Fitting a nanobody to a bacterial VOC domain

A methionine lies among the greasy side chains on one face of this bacterial VOC domain-containing protein, beside two phenylalanines and a short way from a polar, acidic loop. That face was the site for a designed nanobody.

The target: MRRTADALADVQGPPYNAPPGDRPLPTPTIPLEEPHMELGAFSVSLTVKDLEASRRFYETLGFMPFAGDQAQGWLILKNGAHVIGLFQGMFERNMLTFNPGWDQNAQPVGAFTDVRELQRRLKARGVPLVSEADESTTGPASFVVVDPDGNPILVDQHV

The starting nanobody: QVQLVESGGGLVQAGGSLKVSCAASGRTSTIDVTAWFRQAPGKEREFVSGISVLDSTQYADSVKGRFTISRDNTKNTVSLQMDSLKPEDTAVYYCAARNSFGFDFRGEEDYNYWGQGTQVTVSS

Predicted structure:
Amino acid sequence: MRRTADALADVQGPPYNAPPGDRPLPTPTIPLEEPHMELGAFSVSLTVKDLEASRRFYETLGFMPFAGDQAQGWLILKNGAHVIGLFQGMFERNMLTFNPGWDQNAQPVGAFTDVRELQRRLKARGVPLVSEADESTTGPASFVVVDPDGNPILVDQHV
Amino acid sequence: QVQLVESGGGLVQAGGSLKVSCAASGRTSTIDVTAWFRQAPGKEREFVSGISVLDSTQYADSVKGRFTISRDNTKNTVSLQMDSLKPEDTAVYYCAARNSFGFDFRGEEDYNYWGQGTQVTVSS
Repeated sequence: MRRTADALADVQGPPYNAPPGDRPLPTPTIPLEEPHMELGAFSVSLTVKDLEASRRFYETLGFMPFAGDQAQGWLILKNGAHVIGLFQGMFERNMLTFNPGWDQNAQPVGAFTDVRELQRRLKARGVPLVSEADESTTGPASFVVVDPDGNPILVDQHV
Repeated sequence: QVQLVESGGGLVQAGGSLKVSCAASGRTSTIDVTAWFRQAPGKEREFVSGISVLDSTQYADSVKGRFTISRDNTKNTVSLQMDSLKPEDTAVYYCAARNSFGFDFRGEEDYNYWGQGTQVTVSS
């Protein structure tokens, strides 16, 4: 959904026969297809006032505890592939959280796009970052961006 | 690398106010959390307050309602406004910064960079 040219890619399946003859494939005048932004595991990190009350509420929606430390004020809940984090008094704005290198069960995956590469791609597209991963390191790192409405997005690599 | 320099310490009467500031230089765009810690003579260093790049704040219980942390991204400065000061607030105040975005700012072992500290003395 990113853009752009609805001419070629979106209407491919032919119920329609291609014309006979050799049709030159044009040198693409369409924009180069951008690399897939593989962000890793996804969750929503929710700020809550009363962790126990919020836990009970989300359990009625079929979420179950998956990780966290309720005594330290945070829990991660899952319902199938849907993951939310509940954080009592730790931040003011809900955020989207992605974890490069993890699947939805927080298990390492083999091949993934490193957080620093994701950062480089966003910078190349002109996206300003609120904080940056340190390009001189490998392994765990994170960056933060905000969307046009100021909603925070954390990309947090743990591997 | 990131360098942190504190300023604004000094002597103040009990009930007074003081503002300490921490100026960051170097690779400041990699900082996710900046915090103040303090160490009184003969005591362990303790967390005072922290602020993230998203302006989330945390305070030690002993300073809530009296201290206010803020940041000025254009100056790469984090400040701690300390009001209603008490003699037990007397300490060396250290600025610290970390490259990890986490939601609990209190663990001093998570901080990568530390300033040299500035003395705050509150007299009776």

Every structure and effect on binding described here came from computation, with nothing measured in an experiment. Numbering runs sequentially along each chain rather than following an antibody scheme. Each candidate carried swaps in the nanobody and was compared with the running best, initially the starting design.

The first candidate was Val53Trp, in CDR2, where valine rested against the target's Val130 and Ser131. Its predicted binding was judged far worse. No reliable bound arrangement emerged, perhaps because the large indole could not fit where valine had.

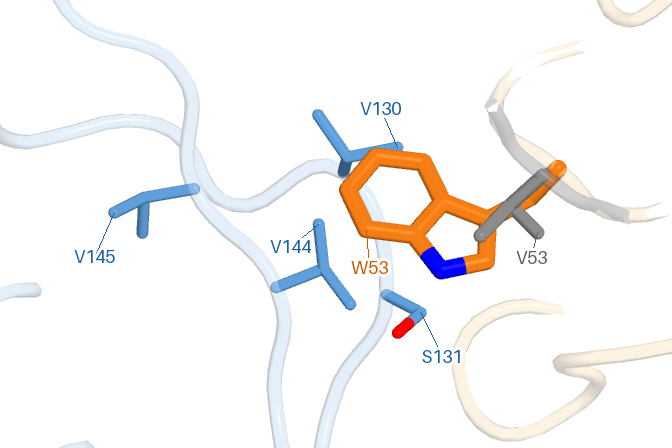
Val53Trp overlaid on the earlier pose near target Val130 and Ser131, with the old side chain gray, the new one orange and target residues blue. These views use one predicted model apiece and draw its polar contacts as dashes; the discussion ignores those that don't recur across predictions.

Next door, Leu54Ile replaced a leucine lying against the target's Val144 and Pro152. Predicted affinity declined. Isoleucine kept Pro152 and reached Met95, but ceded Val144 to the nanobody's Val53. Branching closer to the backbone probably suited this surface less well.

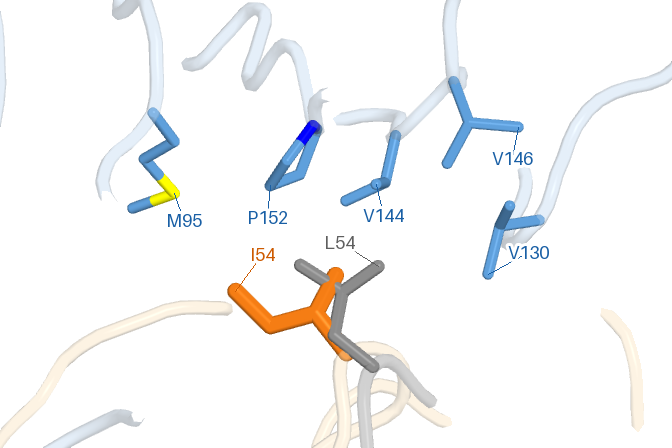
Leu54Ile among target Met95, Val144 and Pro152.

Leu54Phe put a ring in place of the same leucine, over target Val144 and Pro152. Modelled affinity fell sharply, and the complex could not be placed with confidence. Shape seemed to matter here as well as greasiness.

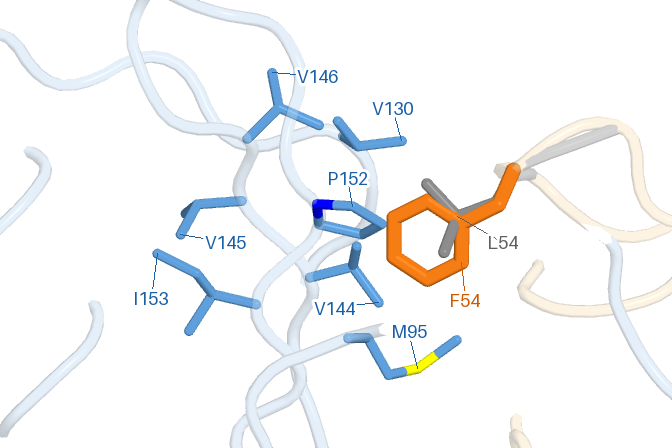
Leu54Phe overlaid on the earlier pose beside target Val144 and Pro152.

Val53Thr/Leu54Tyr/Phe103Tyr changed both those CDR2 residues and a CDR3 phenylalanine nestled against the target's Phe87, Met90, Phe91 and Met95. Expected affinity decreased greatly, with no dependable pose. Another ring at 54 was a plausible culprit, though the three swaps could not be separated.

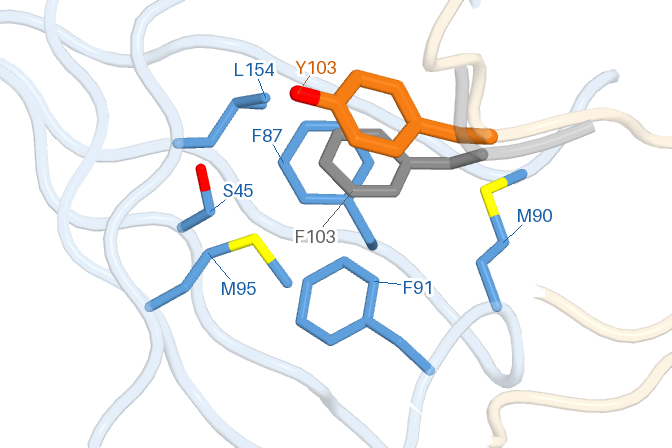
Phe103Tyr overlaid on the earlier pose near target Phe87, Met90, Phe91 and Met95.

Val53Ala/Ser56Arg/Phe101Ile altered the valine on target Val130 and Ser131, a serine on target Phe91, and a CDR3 ring covering target Met95, Val144 and Leu154. Binding was predicted to be much weaker, and the docking was uncertain. Shrinking two hydrophobic residues may have hollowed out the interface, but the arginine could also have interfered.

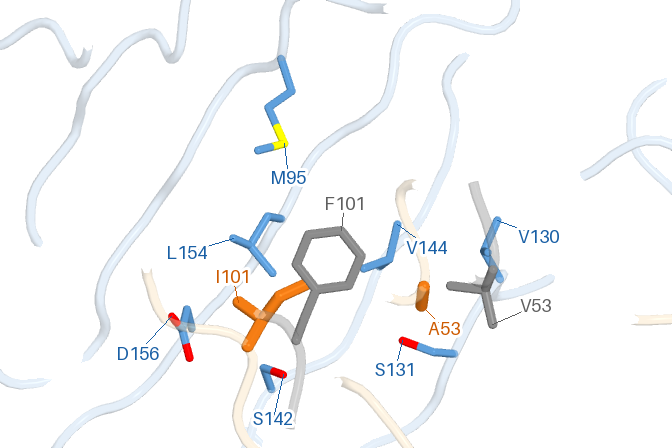
Phe101Ile and Val53Ala with target Met95, Val130, Val144 and Leu154.

Ser56Asn changed only the serine against the target's Phe91. Computed affinity held steady, so the swap was not kept. Asparagine preserved that contact and added a hydrogen bond to the backbone of target Glu92, possibly just repaying the cost of shedding water.

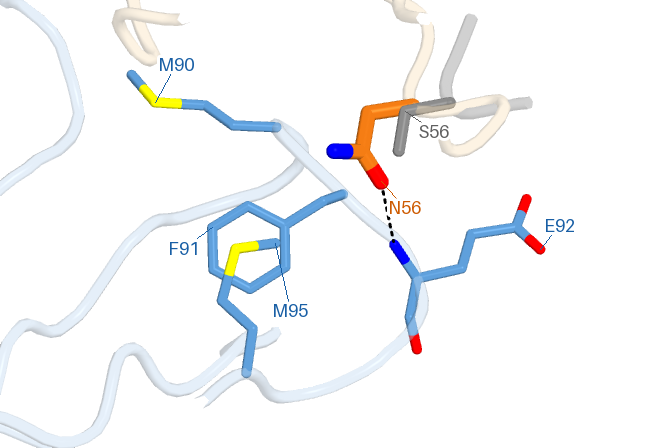
Ser56Asn beside target Phe91 and Glu92.

Phe103Tyr, now alone, added a hydroxyl to the ring touching target Phe87, Met90, Phe91 and Met95. Predicted affinity stayed level, and phenylalanine remained. Tyrosine held all four contacts and hydrogen-bonded to target Ser45. Its tolerance here pointed to the CDR2 swaps as the trouble in the earlier Val53Thr/Leu54Tyr/Phe103Tyr.

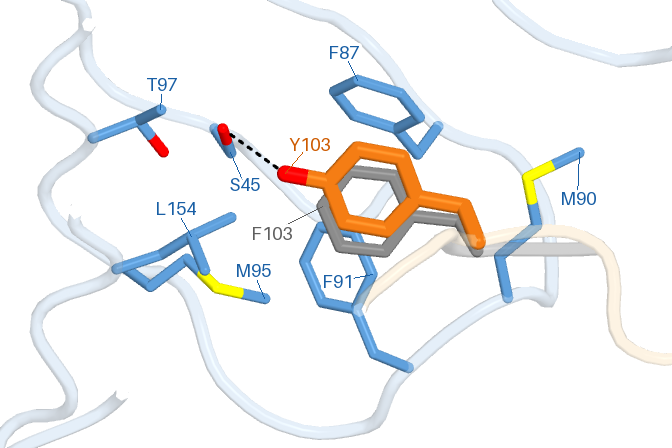
Phe103Tyr with target Ser45, Phe87, Met90, Phe91 and Met95.

Phe103Trp set a larger ring against those same four hydrophobic target residues. Modelled affinity decreased. Tryptophan retained Phe87, Met90 and Phe91 but lost Met95, suggesting it was too bulky to settle as deeply.

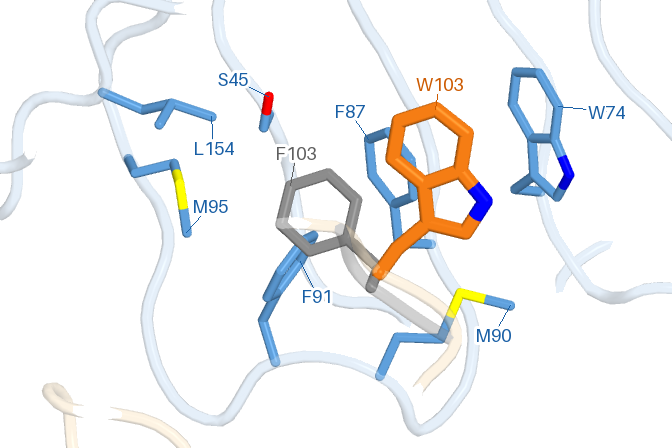
Phe103Trp among target Phe87, Met90, Phe91 and Met95.

In CDR1, Asp32Met replaced an aspartate that hydrogen-bonded to the target's Ser131. Its computed binding was judged worse. Methionine lay along target Ser131, Glu132, Ser142 and Phe143, and the pose shifted: the nanobody's Ser29 gained a backbone hydrogen bond to Ser131, while its Phe101 left target Val144. The extra packing apparently did not make up for the lost polar link and displaced ring.

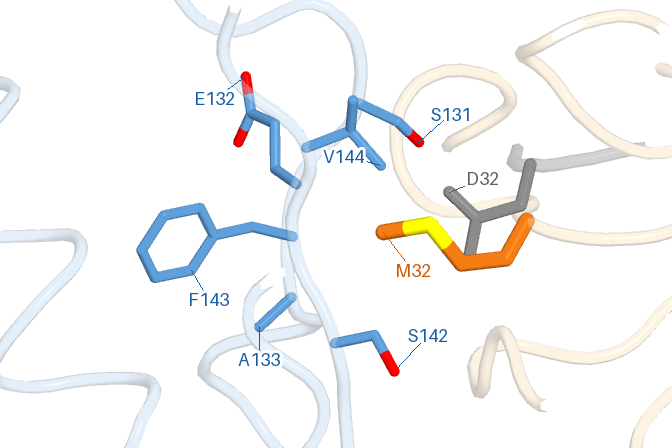
Asp32Met near target Ser131, Glu132, Ser142 and Phe143.

Asp32Gly removed the side chain bonded to target Ser131 altogether. Expected affinity declined. Glycine made no lasting contact, although the nanobody's Asn99 found the backbone of target Glu132. Position 32 seemed to need a hydrogen-bonding group of its own.

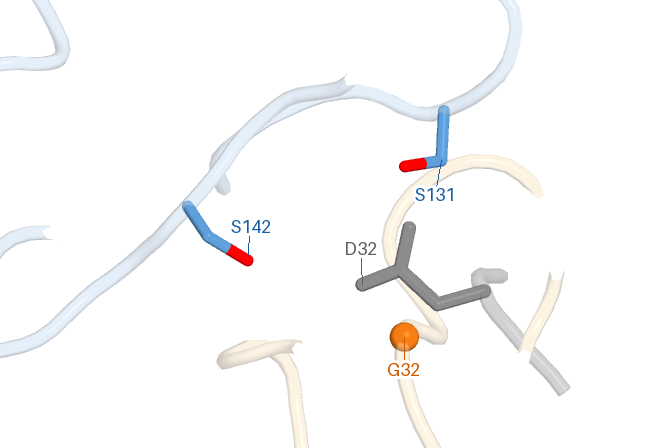
Asp32Gly opposite target Ser131 and Ser142.

Asp32Asn exchanged that Ser131-bonded carboxylate for an amide. Predicted affinity rose, making this the running best. The bond survived, and the nanobody gained two more, from Ser56 to target Glu92 and from Gln58 to the backbone of target Met90. A neutral group was probably more comfortable near the target's acidic Glu132 and Asp134.

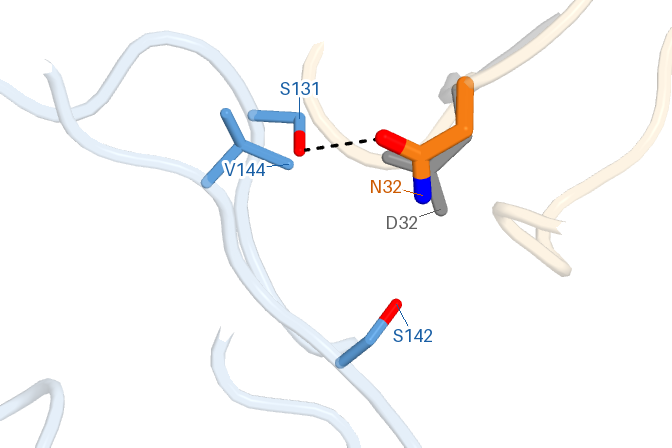
Asp32Asn with target Ser131, Ser142 and Val144.

On that background, Phe103Pro/Asp104Ile/Arg106Ala replaced the ring on the target's hydrophobic cluster, an aspartate grazing target Met90, and an arginine with no regular partner. Computed affinity decreased. Proline touched only Met90, and the other two made no steady contact. The nanobody's Phe101 gained target Phe91, but its Ser56 lost that contact and both recently gained hydrogen bonds vanished. Together the swaps may have reshaped CDR3.

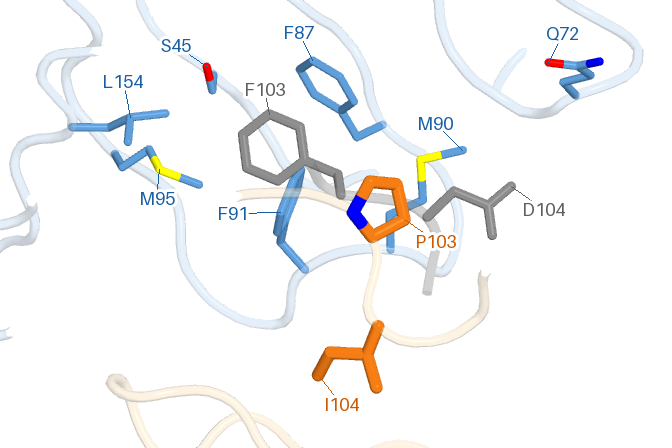
Phe103Pro and Asp104Ile near target Gln72, Phe87, Met90 and Phe91.

Asn32Gln/Ser52Asn/Phe103Pro lengthened the amide bonded to target Ser131, changed a CDR2 serine with no steady contact, and again replaced the ring on the hydrophobic cluster. Its predicted binding was judged better, and all three swaps were carried forward. Gln32 kept Ser131 and reached the backbones of target Glu132 and Ser142. Asn52 brushed target Phe91, while Pro103 met target Thr4, Phe87, Met90 and Phe91.

Elsewhere, the nanobody's Val53 gained target Val144, its Phe101 gained target Phe91, and its Ser56 switched its bond to the backbone of target Glu92. Glutamine's reach was an appealing explanation, but no swap was isolated. Proline at 103 was evidently acceptable in this company.

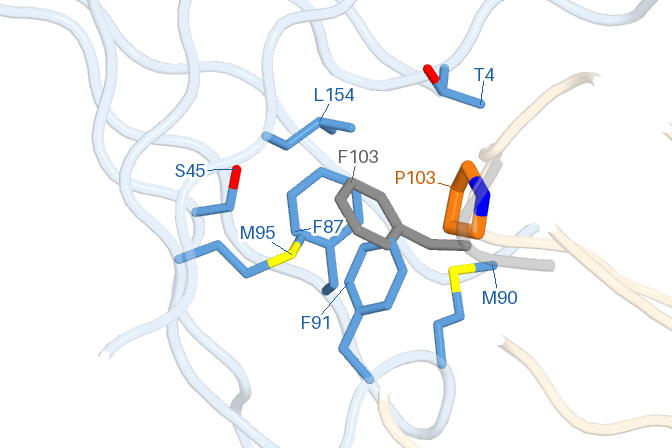
Phe103Pro with target Thr4, Phe87, Met90 and Phe91.

Val53Leu/Thr57Gly/Phe101Arg changed the valine on target Val130, Ser131 and Val144, a threonine skimming target Glu92, and the ring spanning target Phe91, Met95, Val144 and Leu154. Modelled affinity declined steeply, leaving no trustworthy pose. Burying arginine's charge there was likely costly, though the other swaps may have contributed.

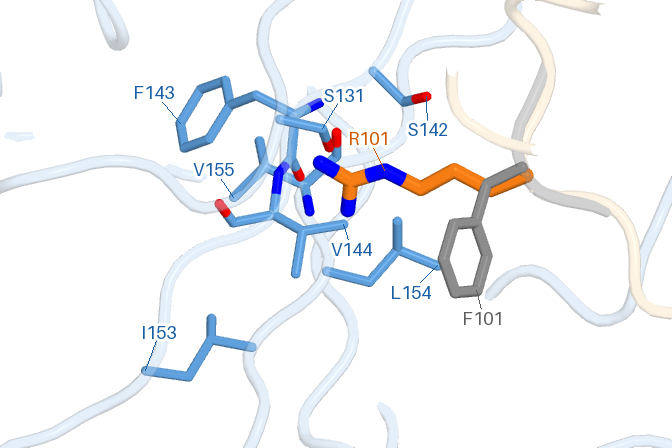
Phe101Arg overlaid on the earlier pose near target Val144 and Leu154.

Leu54Pro/Ser56Gln/Ser100Val replaced the leucine on target Val144 and Pro152, the serine bonded to target Glu92's backbone, and a CDR3 serine without a stable contact. Expected affinity fell a long way, and no convincing complex formed. Proline may have removed leucine's packing and bent CDR2, but it was not tested alone.

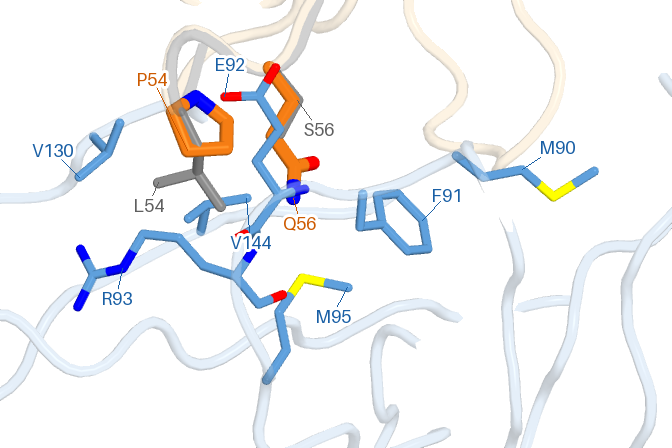
Leu54Pro and Ser56Gln overlaid on the earlier pose near target Phe91, Glu92 and Val144.

Ser56Asp put a carboxylate in place of the serine that leaned on target Glu92 and bonded to its backbone. Predicted affinity increased, and this became the running best. Aspartate kept the backbone bond and settled against target Phe91. Asparagine had made the same contacts without benefit in the starting design, so contacts alone did not explain the gain.

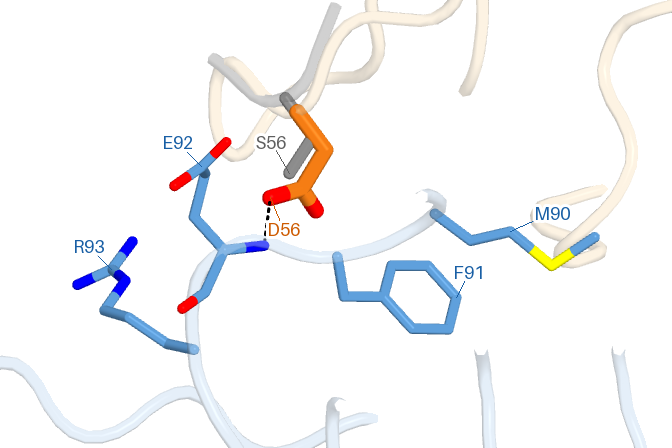
Ser56Asp beside target Phe91, Glu92 and Arg93.

Asp104Ser changed a CDR3 aspartate that by now only grazed the target's Gln72. Its computed binding was judged equivalent, and aspartate stayed. Serine made the same glancing contact, suggesting that this peripheral side chain contributed little.

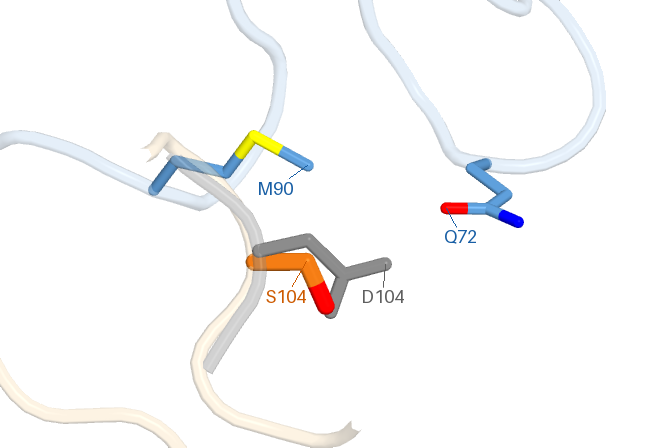
Asp104Ser near target Gln72 and Met90.

The best design overall carried Asp32Gln/Ser52Asn/Ser56Asp/Phe103Pro. It had a confidently modelled interface and was predicted to bind far better than the start.

Its sequence: QVQLVESGGGLVQAGGSLKVSCAASGRTSTIQVTAWFRQAPGKEREFVSGINVLDDTQYADSVKGRFTISRDNTKNTVSLQMDSLKPEDTAVYYCAARNSFGPDFRGEEDYNYWGQGTQVTVSS

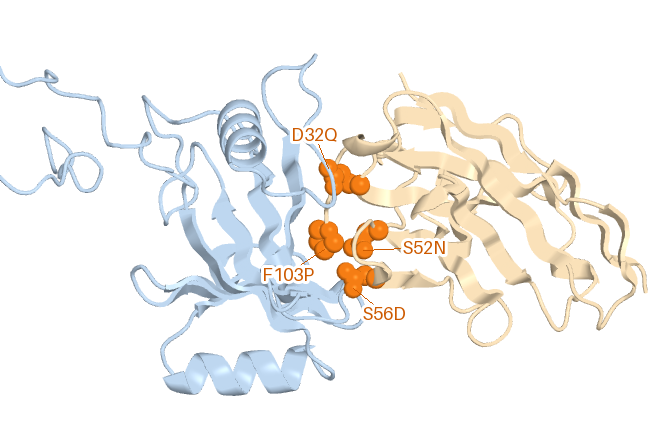
The final complex, with the target pale blue, the nanobody pale orange and side chains that differ from the start as orange spheres.

For this target, the predictions favored a closely fitted hydrophobic center: the nanobody's Val53 on target Val130 and Val144, its Leu54 on Val144 and Pro152, and its Phe101 across Phe91, Met95, Val144 and Leu154. Every candidate altering one of the three lost ground, although Phe101 was changed only alongside other residues. Position 103, facing target Phe87 and Phe91, accepted phenylalanine, tyrosine or, with suitable accompanying swaps, proline.

Around that center, they favored a neutral amide at 32 to hydrogen-bond with target Ser131, and aspartate at 56 against target Phe91 and the Glu92 backbone. The nanobody's untested Arg27, Ser29 and Thr30 held the acidic loop, with a salt bridge from Arg27 to target Asp134 and hydrogen bonds from Ser29 to target Glu132. The predictions argued against large rings at 53 or 54, isoleucine at 54, tryptophan at 103, methionine or glycine at 32 and, less certainly, a buried charge at 101.